Designing a nanobody against a HicB family protein

The target was a HicB family protein from Adineta steineri, or possibly one domain of it.

Target sequence: MSFLNNRDISKISLKDNKYHIPFIYNTDEDGYYYGCYRDRFFDIRGCVQGETPEELLKQCYESFTLCMEGQKQVPFNVNDLENVVIFDIIECKTEEEEDLASDMEKAGKGFEEIIEALNR

Starting nanobody: EVQLVESGGGLVQPGGSLRLSCTTSTSSITFPIMGWYRQAPGKQRELVASIFIEGLTNYADSMKGRFTISRDNARNTVFLEMNNLTTEDTAVYYCNAGELTEDDEIEDYWGQGTQVTVSS

Here is the predicted structure of the unmutated complex.
Amino acid sequence: MSFLNNRDISKISLKDNKYHIPFIYNTDEDGYYYGCYRDRFFDIRGCVQGETPEELLKQCYESFTLCMEGQKQVPFNVNDLENVVIFDIIECKTEEEEDLASDMEKAGKGFEEIIEALNR
Amino acid sequence: EVQLVESGGGLVQPGGSLRLSCTTSTSSITFPIMGWYRQAPGKQRELVASIFIEGLTNYADSMKGRFTISRDNARNTVFLEMNNLTTEDTAVYYCNAGELTEDDEIEDYWGQGTQVTVSS
């Protein structure tokens, strides 16, 4: 049974005619970038790493593409993904944010909790 | 239960046009995403086009410029205008609608499909 309009569709992050996914990253002691994203609505997630911010972003799109290929029913053209999906890259700046990003990957928590924590 | 009913399919000559419609059994559920998929004999079901409630669209590469997706949110109806059809467009076309569940995930509903045949 579905609830009539009880759900807040504004949780689906659509702005500037693009679908936005938060990605939270950090750097290790050697300056290597690593981080995770989760899109709860399509149940897609990944953790990636790279030597530069550009490589990290490329890894995000490759990870997302692989997830979609495994599902086949996600409503995005994998060959045009960069034109419709945007990863909002957020630098993790506190120990609390690092713990939350790790918990998000392990526990599958919603992106709203991460965004809310980062906006404090 | 939610039912999706496609219409507008049929036999058309190459270069011709068709307009597909999909109505839902309810106007009281908000569908954040609706779309069209197709399946030709011996092939996997593939995305044709999708449209979010705010208007973001996504098109498979081979449909871009020839097909136009639109929706009537008041009637929970989605349309596919198909122009310049070729024999490669012959397939069963399926309507899809995604409902936001109480767990903030997308649950898909599918129609039974409508046959489009492009042949001289």

The site combined a charged helical stretch (R7 to K11), strand residues L14, K18 and Y19, and loops bearing F41, F42 and Q73 to N77. The nanobody met it with all three binding loops (CDRs) and part of its framework. Numbering runs sequentially along each chain and follows no antibody scheme.

All structures and binding outcomes here were computational estimates, and none was measured. Each candidate was made by changing the incumbent, the best design so far, and was compared with it.

1. Once the binder acquired G98R/I106T, the complex was predicted to be more stable. In CDR3, G98 had made no steady contact, whereas arginine lay against target F41 and hydrogen-bonded to the target's Q73 backbone. T106 still touched target F41 but gave up isoleucine's backbone hydrogen bond to it and the contact with target F42. Binder I33 also reached F41, while a few contacts elsewhere lapsed. Filling the space at 98 plausibly helped, though neither change was tested alone. Both were carried forward in the new incumbent.

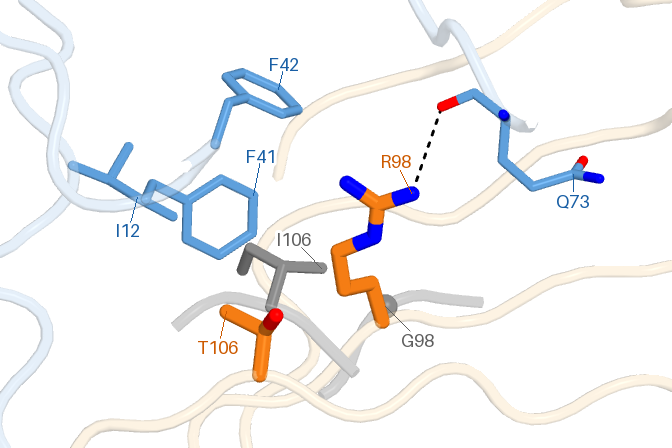
G98R/I106T near target I12, F41, F42 and Q73, with old side chains gray, new ones orange and target residues blue. The close-ups each come from a single predicted structure, whose polar contacts are dashed; the text goes by what most predictions agree on, which may be fewer bonds.

2. The candidate carrying I29V/G55L fell far below the incumbent in predicted binding. Binder I29 in CDR1 and G55 in CDR2 had only grazed target N5 and N17, respectively, and the variant could not be placed reliably. Such faint contacts did not explain the loss, although glycine may have allowed a turn that leucine resisted.

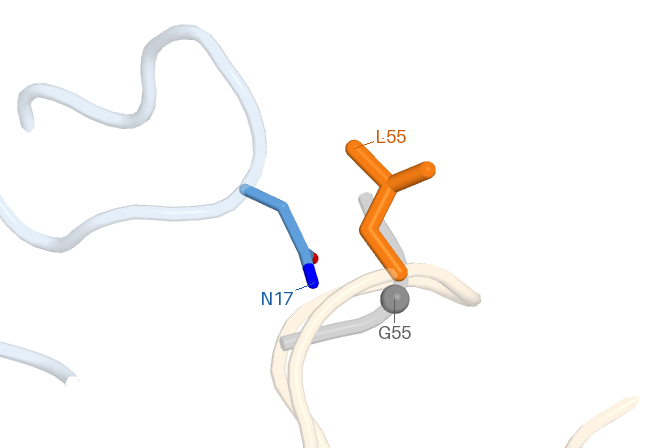
G55L beside target N17, laid onto the incumbent's pose.

3. Judged against the incumbent, the S50H/N58G variant's modelled hold was far looser. In CDR2, S50 had nestled against target P75 and hydrogen-bonded to its backbone, while N58 had rested on target F76. No dependable pose emerged. Histidine may have crowded the proline, or glycine may have left the aromatic ring uncovered.

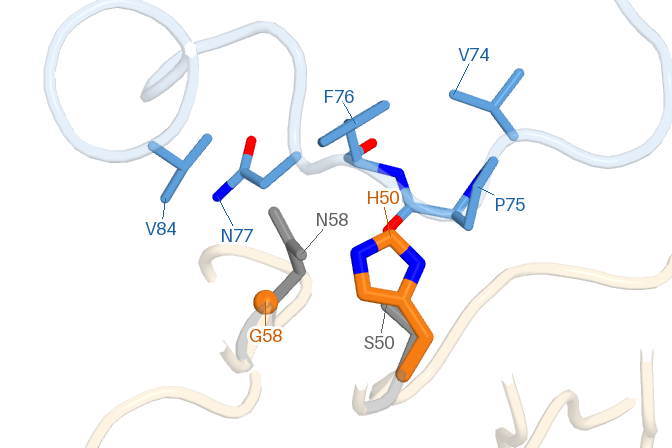
S50H/N58G near target V74 to N77 and V84, laid onto the incumbent's pose.

4. For S50T/E99M, the computed binding verdict was much worse, with no trustworthy pose. Threonine kept a hydroxyl, but its extra methyl may have fitted poorly against target P75. Binder E99 in CDR3 had no steady contact to lose, yet its replacement could not be ruled out as the cause.

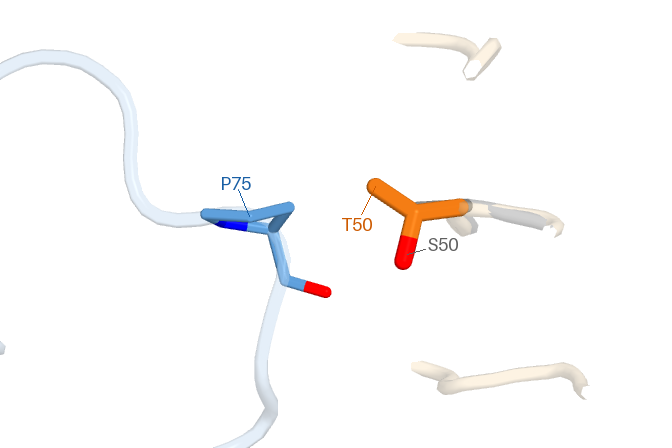
S50T beside target P75, laid onto the incumbent's pose.

5. With F52T/N58F, the complex was expected to be far less stable, and its arrangement was uncertain. Binder F52 in CDR2 had bridged target L14, Y19 and F76, a hydrophobic patch probably too broad for threonine. A new ring at binder position 58 did not rescue the candidate and may have done harm itself.

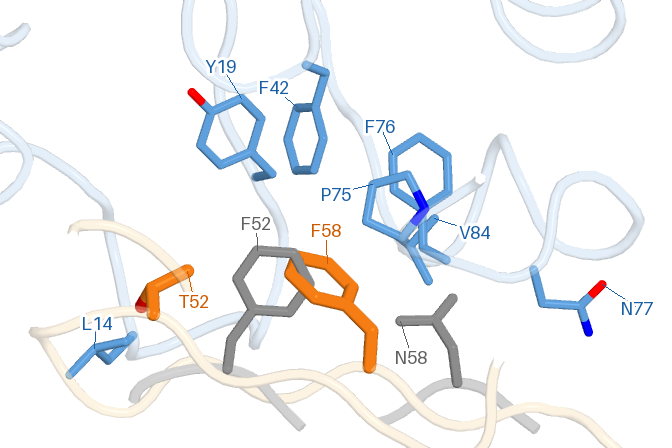
F52T/N58F with target L14, Y19, F42, P75, F76, N77 and V84.

6. The binder bearing N58W alone badly underperformed the incumbent in predicted binding and yielded no reliable pose. Aromatic stacking on target F76 might seem attractive, but tryptophan was probably a poor fit where the compact, polar asparagine had sat.

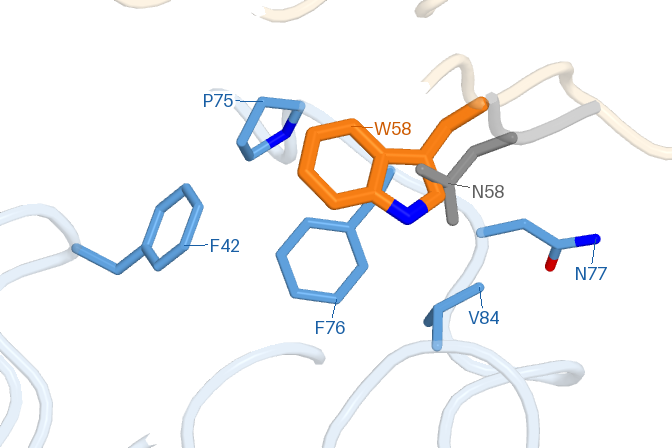
N58W with target F42, P75, F76, N77 and V84.

7. The E99R variant's predicted hold was far firmer than the incumbent's. Glutamate had made no steady contact, and arginine only brushed target D8. Binder P32 gained contact with D8 and binder L56 with target L14, while L56 lost a backbone hydrogen bond to target N17 and binder T106 left target F41. These shifts hardly explained so large a gain, but reversing a negative charge near the acidic D8 may have eased repulsion. This candidate became the incumbent.

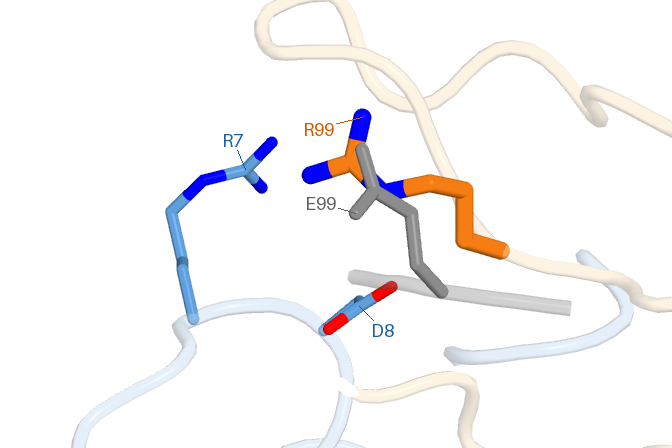
E99R with target R7 and D8.

8. For R98I, the computed verdict on binding was essentially steady. Isoleucine lost arginine's packing and hydrogen bond at target Q73, but kept target F41 and reached target P75, while binder T106 picked up target F42. Hydrophobic packing apparently could substitute for the polar contact. The incumbent retained R98.

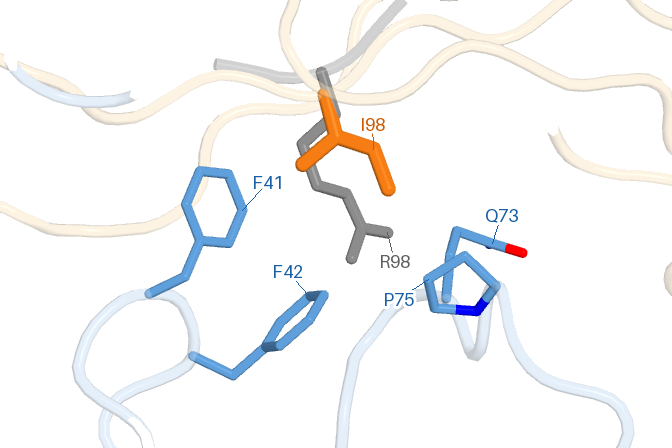
R98I with target F41, F42, Q73 and P75.

9. After L56S, the modelled complex was far less stable and had no convincing pose. This CDR2 leucine had spanned target L14, N17, K18, Y19 and V84. Small, polar serine presumably could not cover that largely nonpolar surface.

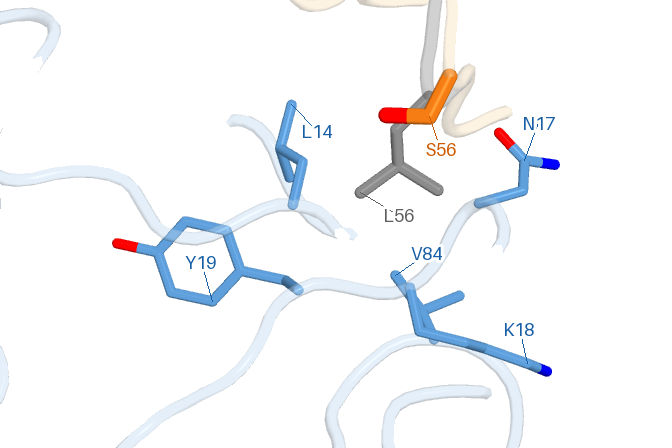
L56S near target L14, N17, K18, Y19 and V84, laid onto the incumbent's pose.

10. Carrying S50M/E54A, the binder trailed the incumbent widely in predicted binding and could not be positioned with confidence. Methionine removed the hydroxyl suited to the target's P75 backbone, and alanine shortened a CDR2 side chain that had leaned on target L14. Either could have mattered.

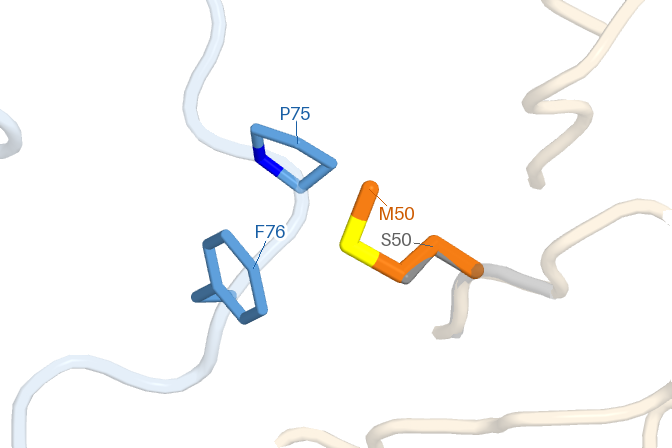
S50M near target P75 and F76, laid onto the incumbent's pose.

11. Beside the incumbent, R99V/D104N had a far looser computed grip and no dependable pose. Binder D104 in CDR3 had formed salt bridges with target R7 and K11, which neutral asparagine could not reproduce. Valine also removed the positive charge near target D8, so the two effects could not be separated.

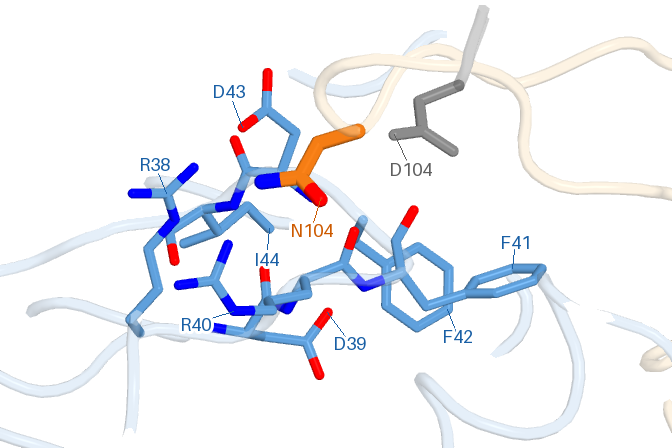
D104N with target R38 to I44, laid onto the incumbent's pose.

12. With P32Y, predicted binding worsened sharply, and no reliable pose was found. The CDR1 proline had been tucked among target D8, I9, I12 and F41. Tyrosine was probably too large for that niche, and it also removed proline's restraint on the loop.

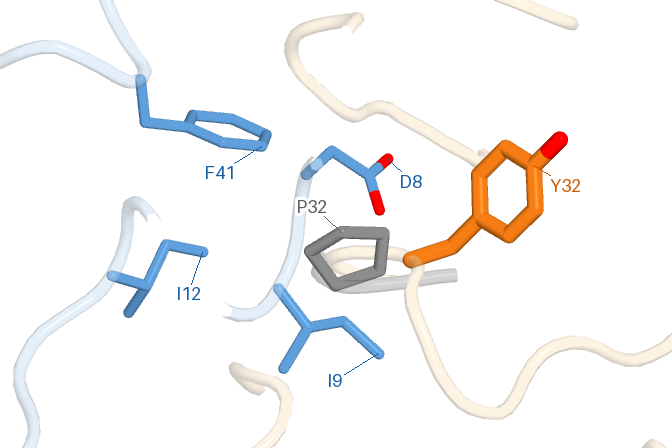
P32Y among target D8, I9, I12 and F41, laid onto the incumbent's pose.

13. Given N58Q/Y59P, the complex was predicted to be much less stable. Binder Q58 kept target F76, reached target V84 and hydrogen-bonded to the target's N77 backbone, while P59 preserved tyrosine's backbone bond to N77. However, binder L56 lost target L14, K18 and Y19, though it regained its bond to target N17. The local gains may have come at the cost of seating CDR2 on the hydrophobic patch.

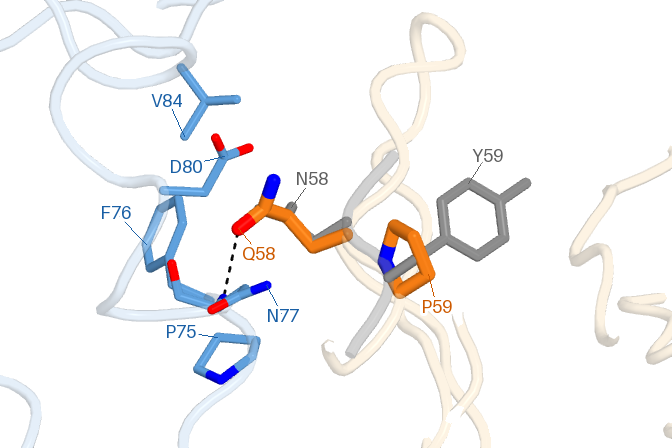
N58Q/Y59P with target P75, F76, N77, D80 and V84.

14. The candidate with N58T/Y59V fell well short of the incumbent in modelled binding. Binder T58 traded packing on target F76 for a hydrogen bond to the target's N77 backbone, and V59 kept its own bond to N77. Farther away, binder P32 and L100 lost target D8, and binder D104 lost its salt bridge to target R7. The disturbance appeared to spread across the interface.

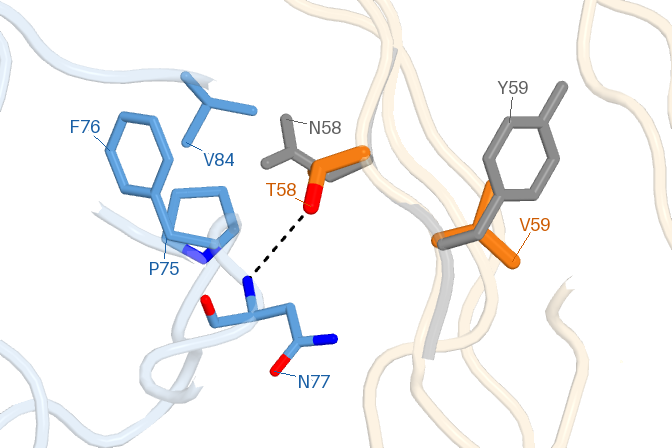
N58T/Y59V with target P75, F76, N77 and V84.

15. Compared with the incumbent's, the F52Y variant's expected hold was far looser, and its pose was unresolved. Phenylalanine had sat among target I12, L14, Y19 and F76. Tyrosine added only a hydroxyl, suggesting that this snug, nonpolar pocket lacked room or a partner for it.

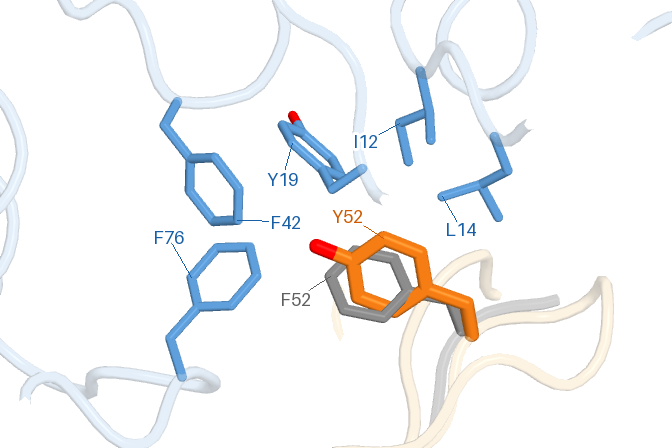
F52Y among target I12, L14, Y19, F42 and F76, laid onto the incumbent's pose.

16. For F52V/E102Y, the predicted binding verdict was far worse, again without a credible pose. Valine was hydrophobic but probably too short to fill phenylalanine's pocket. Binder E102 in CDR3 had bonded to target R7 through its backbone, which tyrosine could in principle also do, though losing the negative charge may have contributed.

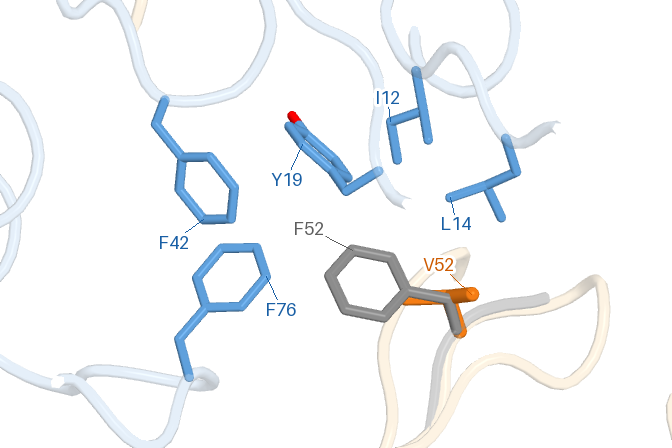
F52V among target I12, L14, Y19, F42 and F76, laid onto the incumbent's pose.

The best design overall was candidate 7, carrying G98R/E99R/I106T. Its predicted binding was far better than that of the start, although its interface was modelled with only moderate confidence.

Final nanobody: EVQLVESGGGLVQPGGSLRLSCTTSTSSITFPIMGWYRQAPGKQRELVASIFIEGLTNYADSMKGRFTISRDNARNTVFLEMNNLTTEDTAVYYCNARRLTEDDETEDYWGQGTQVTVSS

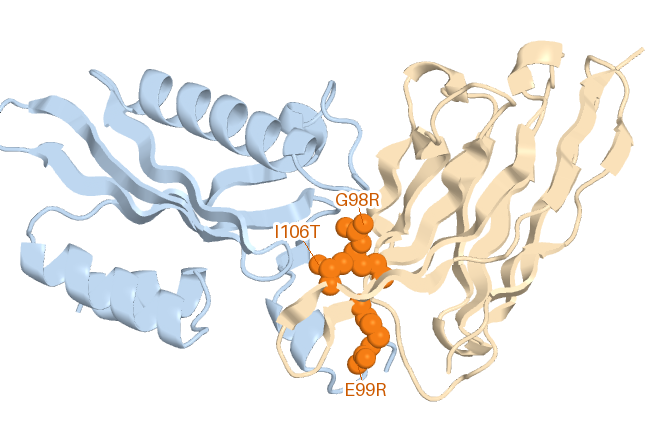
The whole final complex, with the target pale blue, the binder pale orange and side chains that differ from the start as orange spheres.

For this target, the predictions favored a closely fitted hydrophobic core: binder F52 and L56 against the target's L14 and Y19 patch, compact P32 beside target I9 and I12, and small, polar N58 on target F76. Single changes supported each of these. Keeping binder S50 against target P75, and acidic D104 facing target R7 and K11, also looked favorable, though that evidence came only from paired changes.

The room for improvement lay in CDR3, where the predictions favored arginine over glutamate at 99, near target D8, and accepted either arginine or isoleucine at 98 against target F41. They argued against bulky rings at binder positions 32 and 58, an added hydroxyl at 52, a small polar residue at 56, and new hydrogen bonds gained at the expense of existing packing.